# Reading an antibody interface on glycine cleavage system H protein

The target, glycine cleavage system H protein from Alphaproteobacteria: MIKYSEDHEWIDLNDDTGTVGISPHAIEQLGDIVFVELPDVGINVDKGDAVAVFESVKAASDIYSPASGEIIEVNTALLDDLTAITPEAAMDCWLFKVKVSDASDLDDMMDDAAYKAMIA

The starting antibody Fv: VH: QVQLVQSGAEVKKPGASVKVSCKASGYTFTSLSMHWVRQAPGQGLEWIGYIFPLSGSTYYNQKFKNRVTMTRDTSTSTAYMELSRLRSEDTAVYYCARRGWGALSERDDGYIWGQGTTLTVSS VL: DIQMTQSPSSLSASVGDRVTITCKASQSLSLLGKNWLNWYQQKPGKAPKLLIYAASKLESGVPSRFSGSGSGTDFTLTISPVQAEDFATYYCQQIISRTWTFGAGTKLELK

Predicted complex (target, then binder):
Amino acid sequence: MIKYSEDHEWIDLNDDTGTVGISPHAIEQLGDIVFVELPDVGINVDKGDAVAVFESVKAASDIYSPASGEIIEVNTALLDDLTAITPEAAMDCWLFKVKVSDASDLDDMMDDAAYKAMIA
Amino acid sequence: QVQLVQSGAEVKKPGASVKVSCKASGYTFTSLSMHWVRQAPGQGLEWIGYIFPLSGSTYYNQKFKNRVTMTRDTSTSTAYMELSRLRSEDTAVYYCARRGWGALSERDDGYIWGQGTTLTVSS
Amino acid sequence: DIQMTQSPSSLSASVGDRVTITCKASQSLSLLGKNWLNWYQQKPGKAPKLLIYAASKLESGVPSRFSGSGSGTDFTLTISPVQAEDFATYYCQQIISRTWTFGAGTKLELK
């Protein structure tokens, strides 16, 4: 089940594990990525906390957790080649996994159709 | 009400260090980056760097990176900036400022500034 | 770093005047349909006070005589009509990058 936030994060929730990244649209708007900072494994976050940073040649932004829980995994392989972070690969360029403490955090998030309508 | 309250004025000699505190209230301290900016007498605003309060990660203006250390204490919702090997040119008012939401966010938030901490560096 | 060129460096006005202050960025501040530029007012001995965010949005509690306009690289702060309490220094700021940069400031003085 994939949901999108108004801040262009996606979360793919399987059981209680949410895999989180940023949308193809957000990467397209940012352009070439030159810096990424990922959270530490083991920290606890609340929905809406800043947990990562993306910087491109055009802009920088914090990336916010769409759900509360514990950070259980981070995609350190992503840091090996930032040029692989493209709009086409965005759904494969996950940032971190959160063990979601309350699945109702996703209730106010958008499905794909609603998200595509927001960015049109 | 969101507030950033900074520690009091400091007078230091060249070569010393100063540590300025910034206590946040009225919002979740870990949710937004905290920046530090200074203003020398009669001059404009100069950005020093920021800290992510949740992780403690920092990013500094290259001009300061060998002399500045930013830390925080999440249990007291307080950010700190330490500047070492002080020079007379470091005489300025030092501000903490909480950023609003990032460039990708659809949220509208104001930027909140502390009242400033005056540092005087003199022989 | 993104350079912010603000003009004029100072200007004189009377109460009731219309004034404009400009800010030019060395690269576009546009992202996701927003322009990532703030305007601040600063009085001596005080912290900067946010007036305008997102280039054109008025901060809560700021009088409507302040307005912001522009997009991309070129931005304008307008004060109309100028009031006695508006004599201060004004700064633009880009926030699109992790590295904040400010204009050099515009001092608005009583004529």

Binder residues are marked HC (heavy chain) or LC (light chain), and unmarked residues belong to the target. Numbering runs sequentially along each chain.

The site combines a helical patch around Ala26 and Leu30, a strand from Ala59 to Tyr64, a nonpolar patch around Ile43 and Val51, and acidic residues including Asp7, Glu37 and Glu55. All structures and outcomes here are computed, and none is confirmed by experiment.

## The heavy-chain loops and their LC CDR3 neighbour

The first variant changes HC leucine 54 to glycine, removing a side chain that rests against Ile43 and Val45. In a word, predicted binding is worse. No reliable pose emerges, but lost nonpolar contact and a looser loop are plausible causes. The starting design remains the running best.

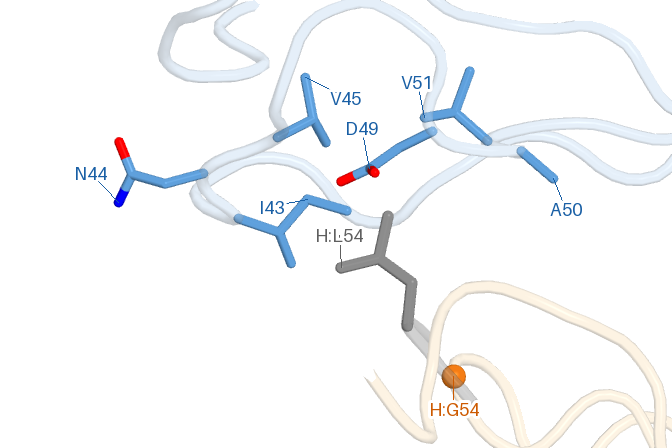
HC leucine 54 to glycine near Ile43, Val45 and Val51, with the old side chain gray, the new one orange and target residues blue. The close-ups each come from a single predicted structure, whose polar contacts are dashed; the description keeps to bonds found in a majority of the models.

Next, HC tryptophan 101 to arginine comes with LC serine 97 to glycine. The tryptophan lies against Tyr64, while the serine grazes Glu55 and Ala60. Against the running best, this variant wins on predicted affinity, and both substitutions carry forward. HC Arg101 keeps the Tyr64 contact, adding a salt bridge to Asp7 and a hydrogen bond to the Gly48 backbone. LC Gly97 only brushes Ala60, and LC Leu32 leaves His25. Charge pairing is an attractive explanation, but neither substitution is tested alone.

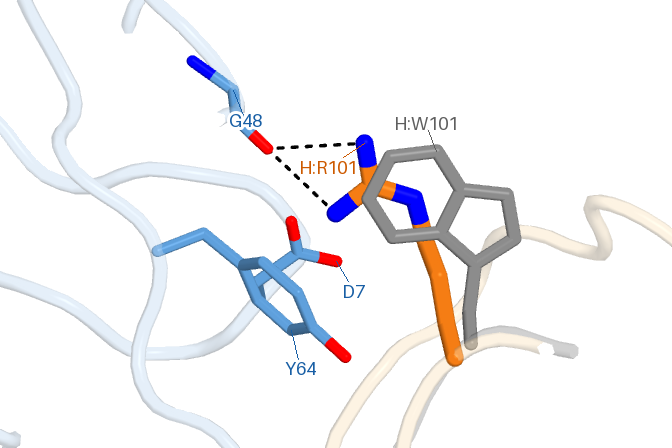
HC tryptophan 101 to arginine, with Asp7, Gly48 and Tyr64.

HC serine 33 to asparagine alters a CDR1 residue that initially bonded to Asp62 but now has no stable partner. Predicted affinity is compromised, so serine stays. The asparagine hydrogen-bonds to Asp62, and LC Leu32 regains His25, gains that do not explain the decline.

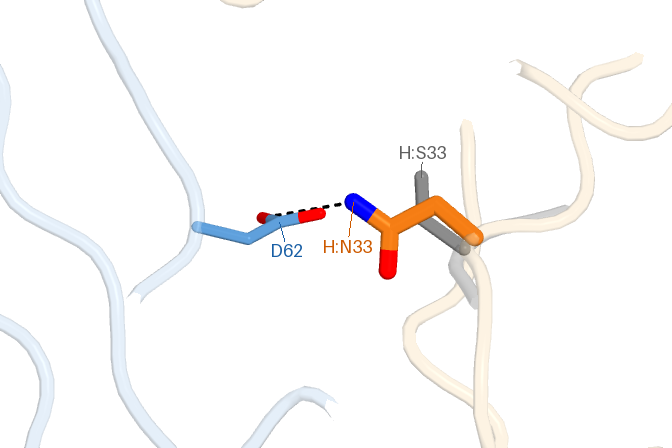
HC serine 33 to asparagine beside Asp62.

HC leucine 54 to glycine returns, with the leucine now touching Ile43 and Val51. The prediction, in short, is far worse, and leucine is retained. Again the pose is uncertain, but losses in both backgrounds suggest that this patch needs nonpolar bulk against it.

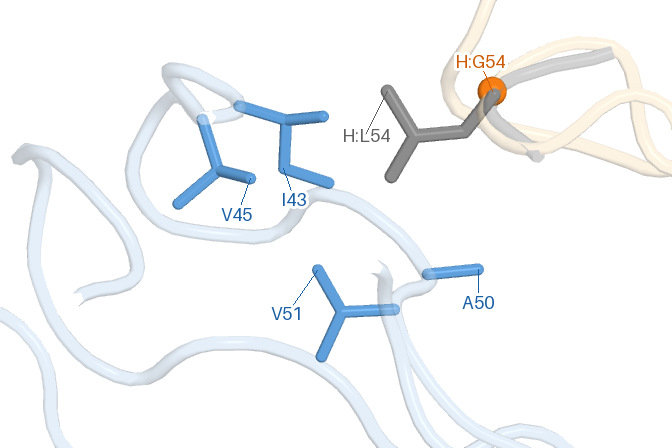
HC leucine 54 to glycine, laid onto the earlier design's pose, near Ile43, Val45 and Val51.

Also in CDR2, HC phenylalanine 52 to asparagine replaces a ring that leans on Ala50. This variant beats the running best on modelled affinity and takes its place. HC Asn52 hydrogen-bonds to the Ala50 backbone, HC Thr30 bonds to Asp49, and LC Leu32 recovers His25, although HC Arg101 releases Gly48. A small amide probably suits this accessible backbone better than a ring that cannot make the same bond.

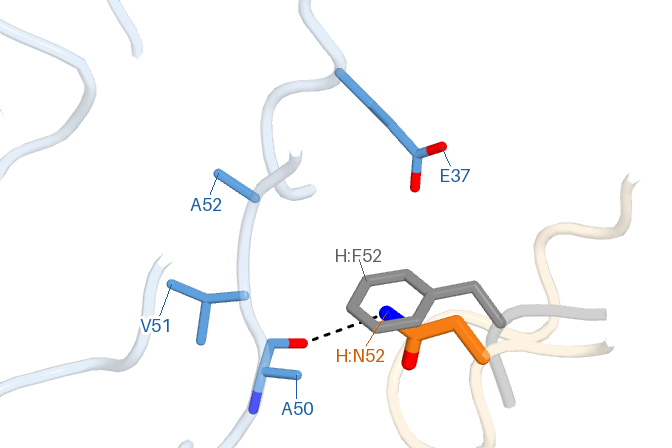
HC phenylalanine 52 to asparagine, with Glu37, Ala50 and Val51.

## The helical patch

In CDR1, LC leucine 31 to tyrosine enlarges a side chain touching Gln29 and Ala59. Expected affinity is severely compromised, and leucine stays. The tyrosine bonds to the backbones of Gln29 and Leu30 and contacts Leu30, Lys58 and Ala59. However, LC Leu32 loses His25 and LC Arg98 loses Ala60, so fitting the ring may cost its neighbours more than the new bonds repay.

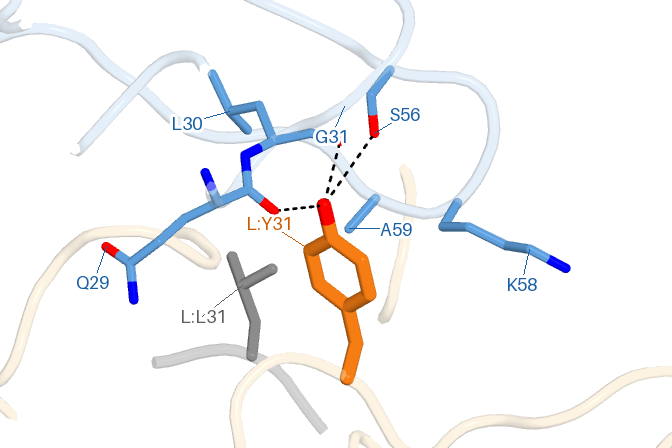
LC leucine 31 to tyrosine among Gln29, Leu30, Lys58 and Ala59.

HC leucine 104 to phenylalanine changes a CDR3 residue that nestles against Ala26, Leu30 and Ser61, bonding to Ser61 through its own backbone. In a word, computed binding is worse, so the substitution is dropped. The ring keeps that packing and reaches Ile63, but the backbone bond disappears, as does the one between HC Ala103 and Ala60. Some light-chain packing also goes, while HC Arg101 regains Gly48. Extra bulk likely disturbs the loop's alignment with the strand.

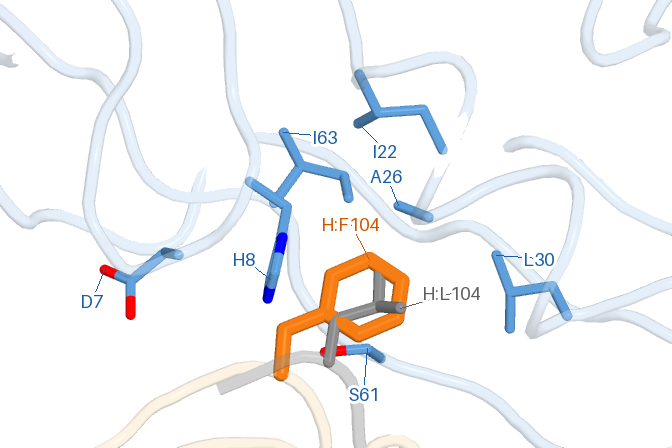
HC leucine 104 to phenylalanine, with Ala26, Leu30, Ser61 and Ile63.

## Along the CDR3 loops

HC arginine 107 to asparagine removes a positive charge that only skims Glu6 and Asp7. The variant loses heavily to the running best on predicted affinity and is set aside. Asparagine finds no lasting contact, and HC Thr30, HC Asn52 and HC Ala103 all lose hydrogen bonds. Arginine may help orient the heavy chain through attraction to this acidic loop, even without close contact.

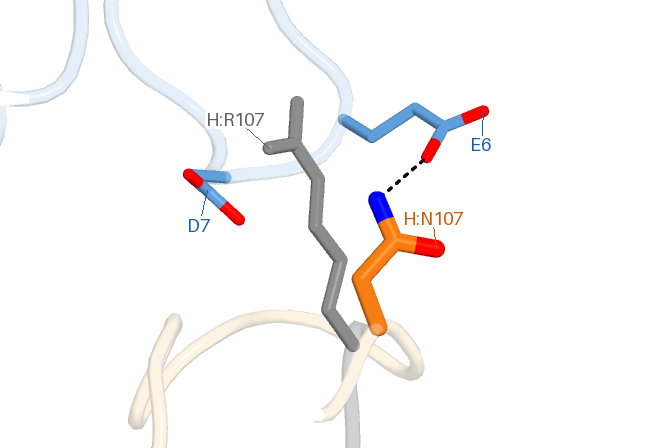
HC arginine 107 to asparagine near Glu6 and Asp7.

LC isoleucine 96 to valine is paired with LC arginine 98 to tryptophan. The isoleucine touches Ala59 and bonds backbone to backbone with Ala60. The arginine lies across Phe35, Val53 and Ala60 and forms a salt bridge with Glu55. Modelled affinity is badly compromised, and neither substitution is kept. There is no trustworthy pose to inspect. Losing the salt bridge is a reasonable suspect, but the two effects cannot be separated.

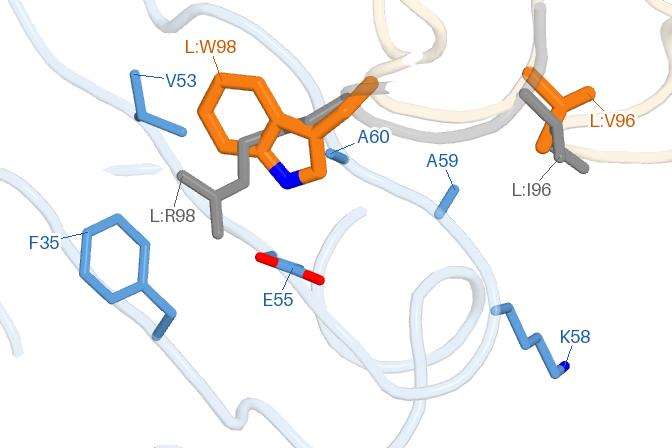
LC isoleucine 96 to valine and LC arginine 98 to tryptophan, with Phe35, Glu55, Ala59 and Ala60.

HC arginine 99 to glycine acts at the base of CDR3, where the arginine has no consistent target contact. Summed up in a word, predicted binding is better, and this becomes the running best. Glycine makes no stable contact either, while a backbone bond to Tyr64 shifts from HC Gly102 to HC Arg101. The loop may settle more comfortably, though the contacts alone do not explain the gain.

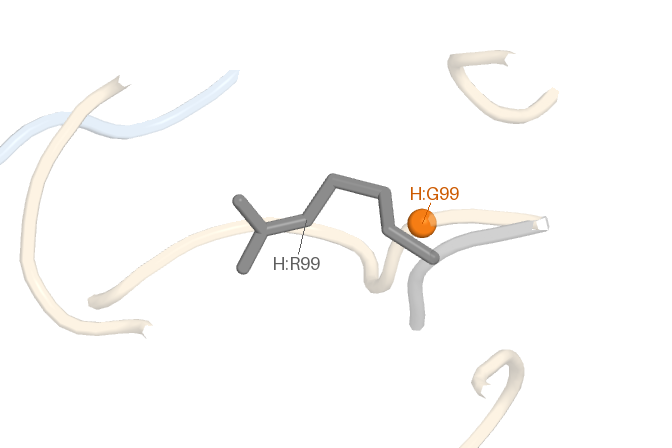
HC arginine 99 to glycine, with no target residue close enough to draw.

LC isoleucine 95 to valine trims another residue without a regular target partner. The variant roughly ties on computed affinity, leaving the running best unchanged. Valine also makes no lasting contact, so the missing carbon probably matters little.

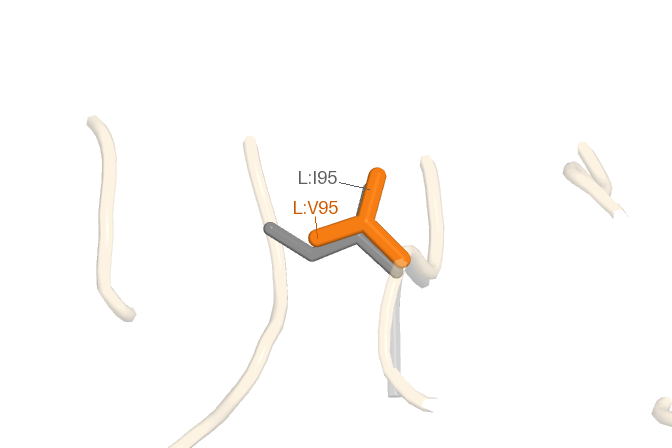
LC isoleucine 95 to valine, with no target residue within drawing range.

## The flanking loops and the central strand

HC serine 31 to tyrosine enlarges a residue that lightly brushes Gly48, Asp49, Ala50 and Tyr64. Predicted affinity is essentially unaltered, and serine stays. Tyrosine bonds to the Lys47 backbone and rests on Gly48 and Asp49, perhaps gaining only enough to pay for displacing water there.

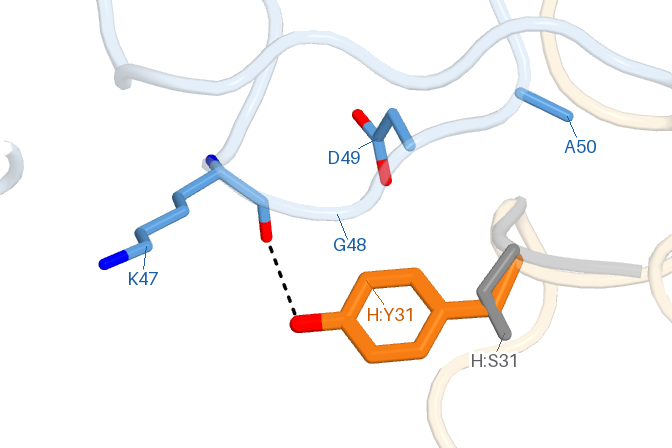
HC serine 31 to tyrosine beside Lys47, Gly48 and Asp49.

HC serine 57 to threonine accompanies LC leucine 32 to valine. The serine hydrogen-bonds to Glu37, and the leucine spans His8, His25 and Gln29. In brief, expected binding is far worse, and both substitutions are discarded. Threonine keeps the Glu37 bond and adds packing, whereas valine reaches only Gln29. Losing the histidines seems the likelier cause, although no variant isolates it.

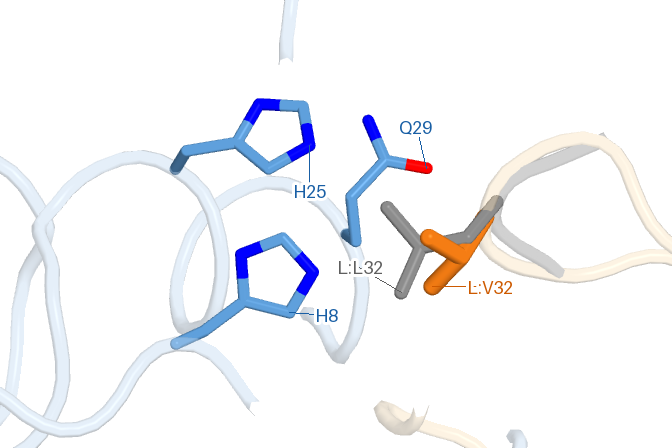
LC leucine 32 to valine, with His8, His25 and Gln29.

HC serine 31 to leucine comes with HC arginine 101 to valine. The serine makes glancing contacts around Asp49, while the arginine pairs with Asp7, lies against Tyr64 and makes backbone bonds to Asp62 and Tyr64. Against the running best, this variant loses on predicted affinity and is not kept. Leucine only grazes Gly48 and Asp49. Valine meets Ala60 and Ser61 and still bonds to Asp62, but the salt bridge is gone. HC Ser105 and HC Arg107 take over Tyr64, while HC Thr30, HC Leu54 and HC Ala103 lose contacts. The lost charge and rearrangement may be responsible, though either substitution could contribute.

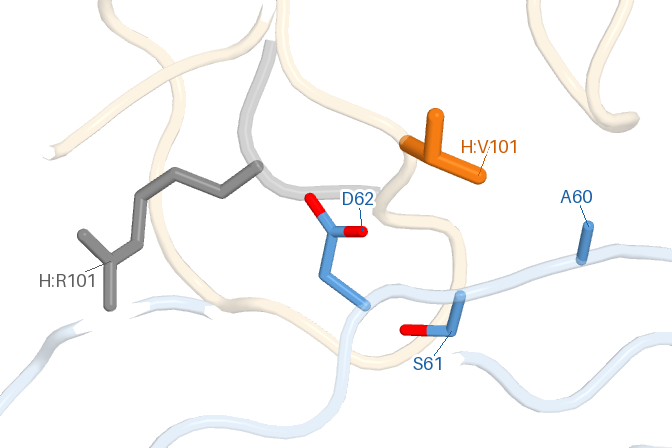
HC arginine 101 to valine, with the old binder laid onto the new pose, near Ala60, Ser61 and Asp62.

## The whole interface

The best design overall combines HC phenylalanine 52 to asparagine, HC arginine 99 to glycine, HC tryptophan 101 to arginine and LC serine 97 to glycine. It is predicted to bind far better than the start, with a confidently modelled interface.

Its sequence: VH: QVQLVQSGAEVKKPGASVKVSCKASGYTFTSLSMHWVRQAPGQGLEWIGYINPLSGSTYYNQKFKNRVTMTRDTSTSTAYMELSRLRSEDTAVYYCARGGRGALSERDDGYIWGQGTTLTVSS VL: DIQMTQSPSSLSASVGDRVTITCKASQSLSLLGKNWLNWYQQKPGKAPKLLIYAASKLESGVPSRFSGSGSGTDFTLTISPVQAEDFATYYCQQIIGRTWTFGAGTKLELK

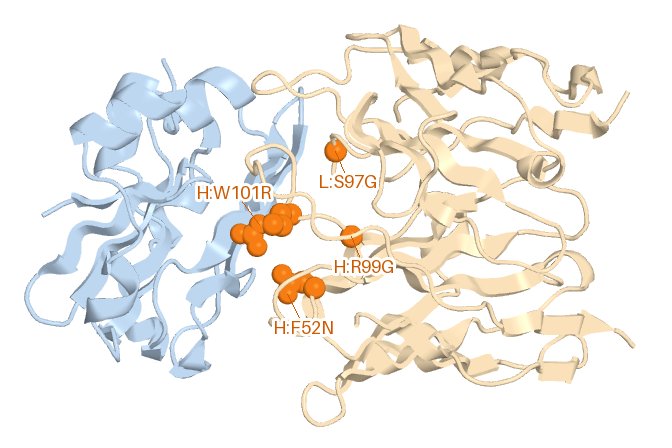
The final complex, with the target pale blue, the binder pale orange and side chains that differ from the start as orange spheres.

The predictions favor positive charge opposite the target's acids: HC Arg101 and HC Arg107 both pair with Asp7 in the final model, and LC Arg98 pairs with Glu55. They favor leucine at HC 54, HC 104, LC 31 and LC 32, and small polar side chains at HC 52 and HC 57. Glycine at HC 99 is preferred to arginine, and the backbone bonds from both CDR3 loops to the Ala60–Tyr64 stretch appear worth preserving.

They argue against stripping HC 54, placing aromatic rings at LC 31 or HC 104, putting asparagine at HC 33, or neutralizing HC 107. Paired substitutions suggest similar caution about shortening LC 32 or replacing the other target-facing arginines. Added contacts alone are a poor guide, especially when neighbouring residues give up theirs.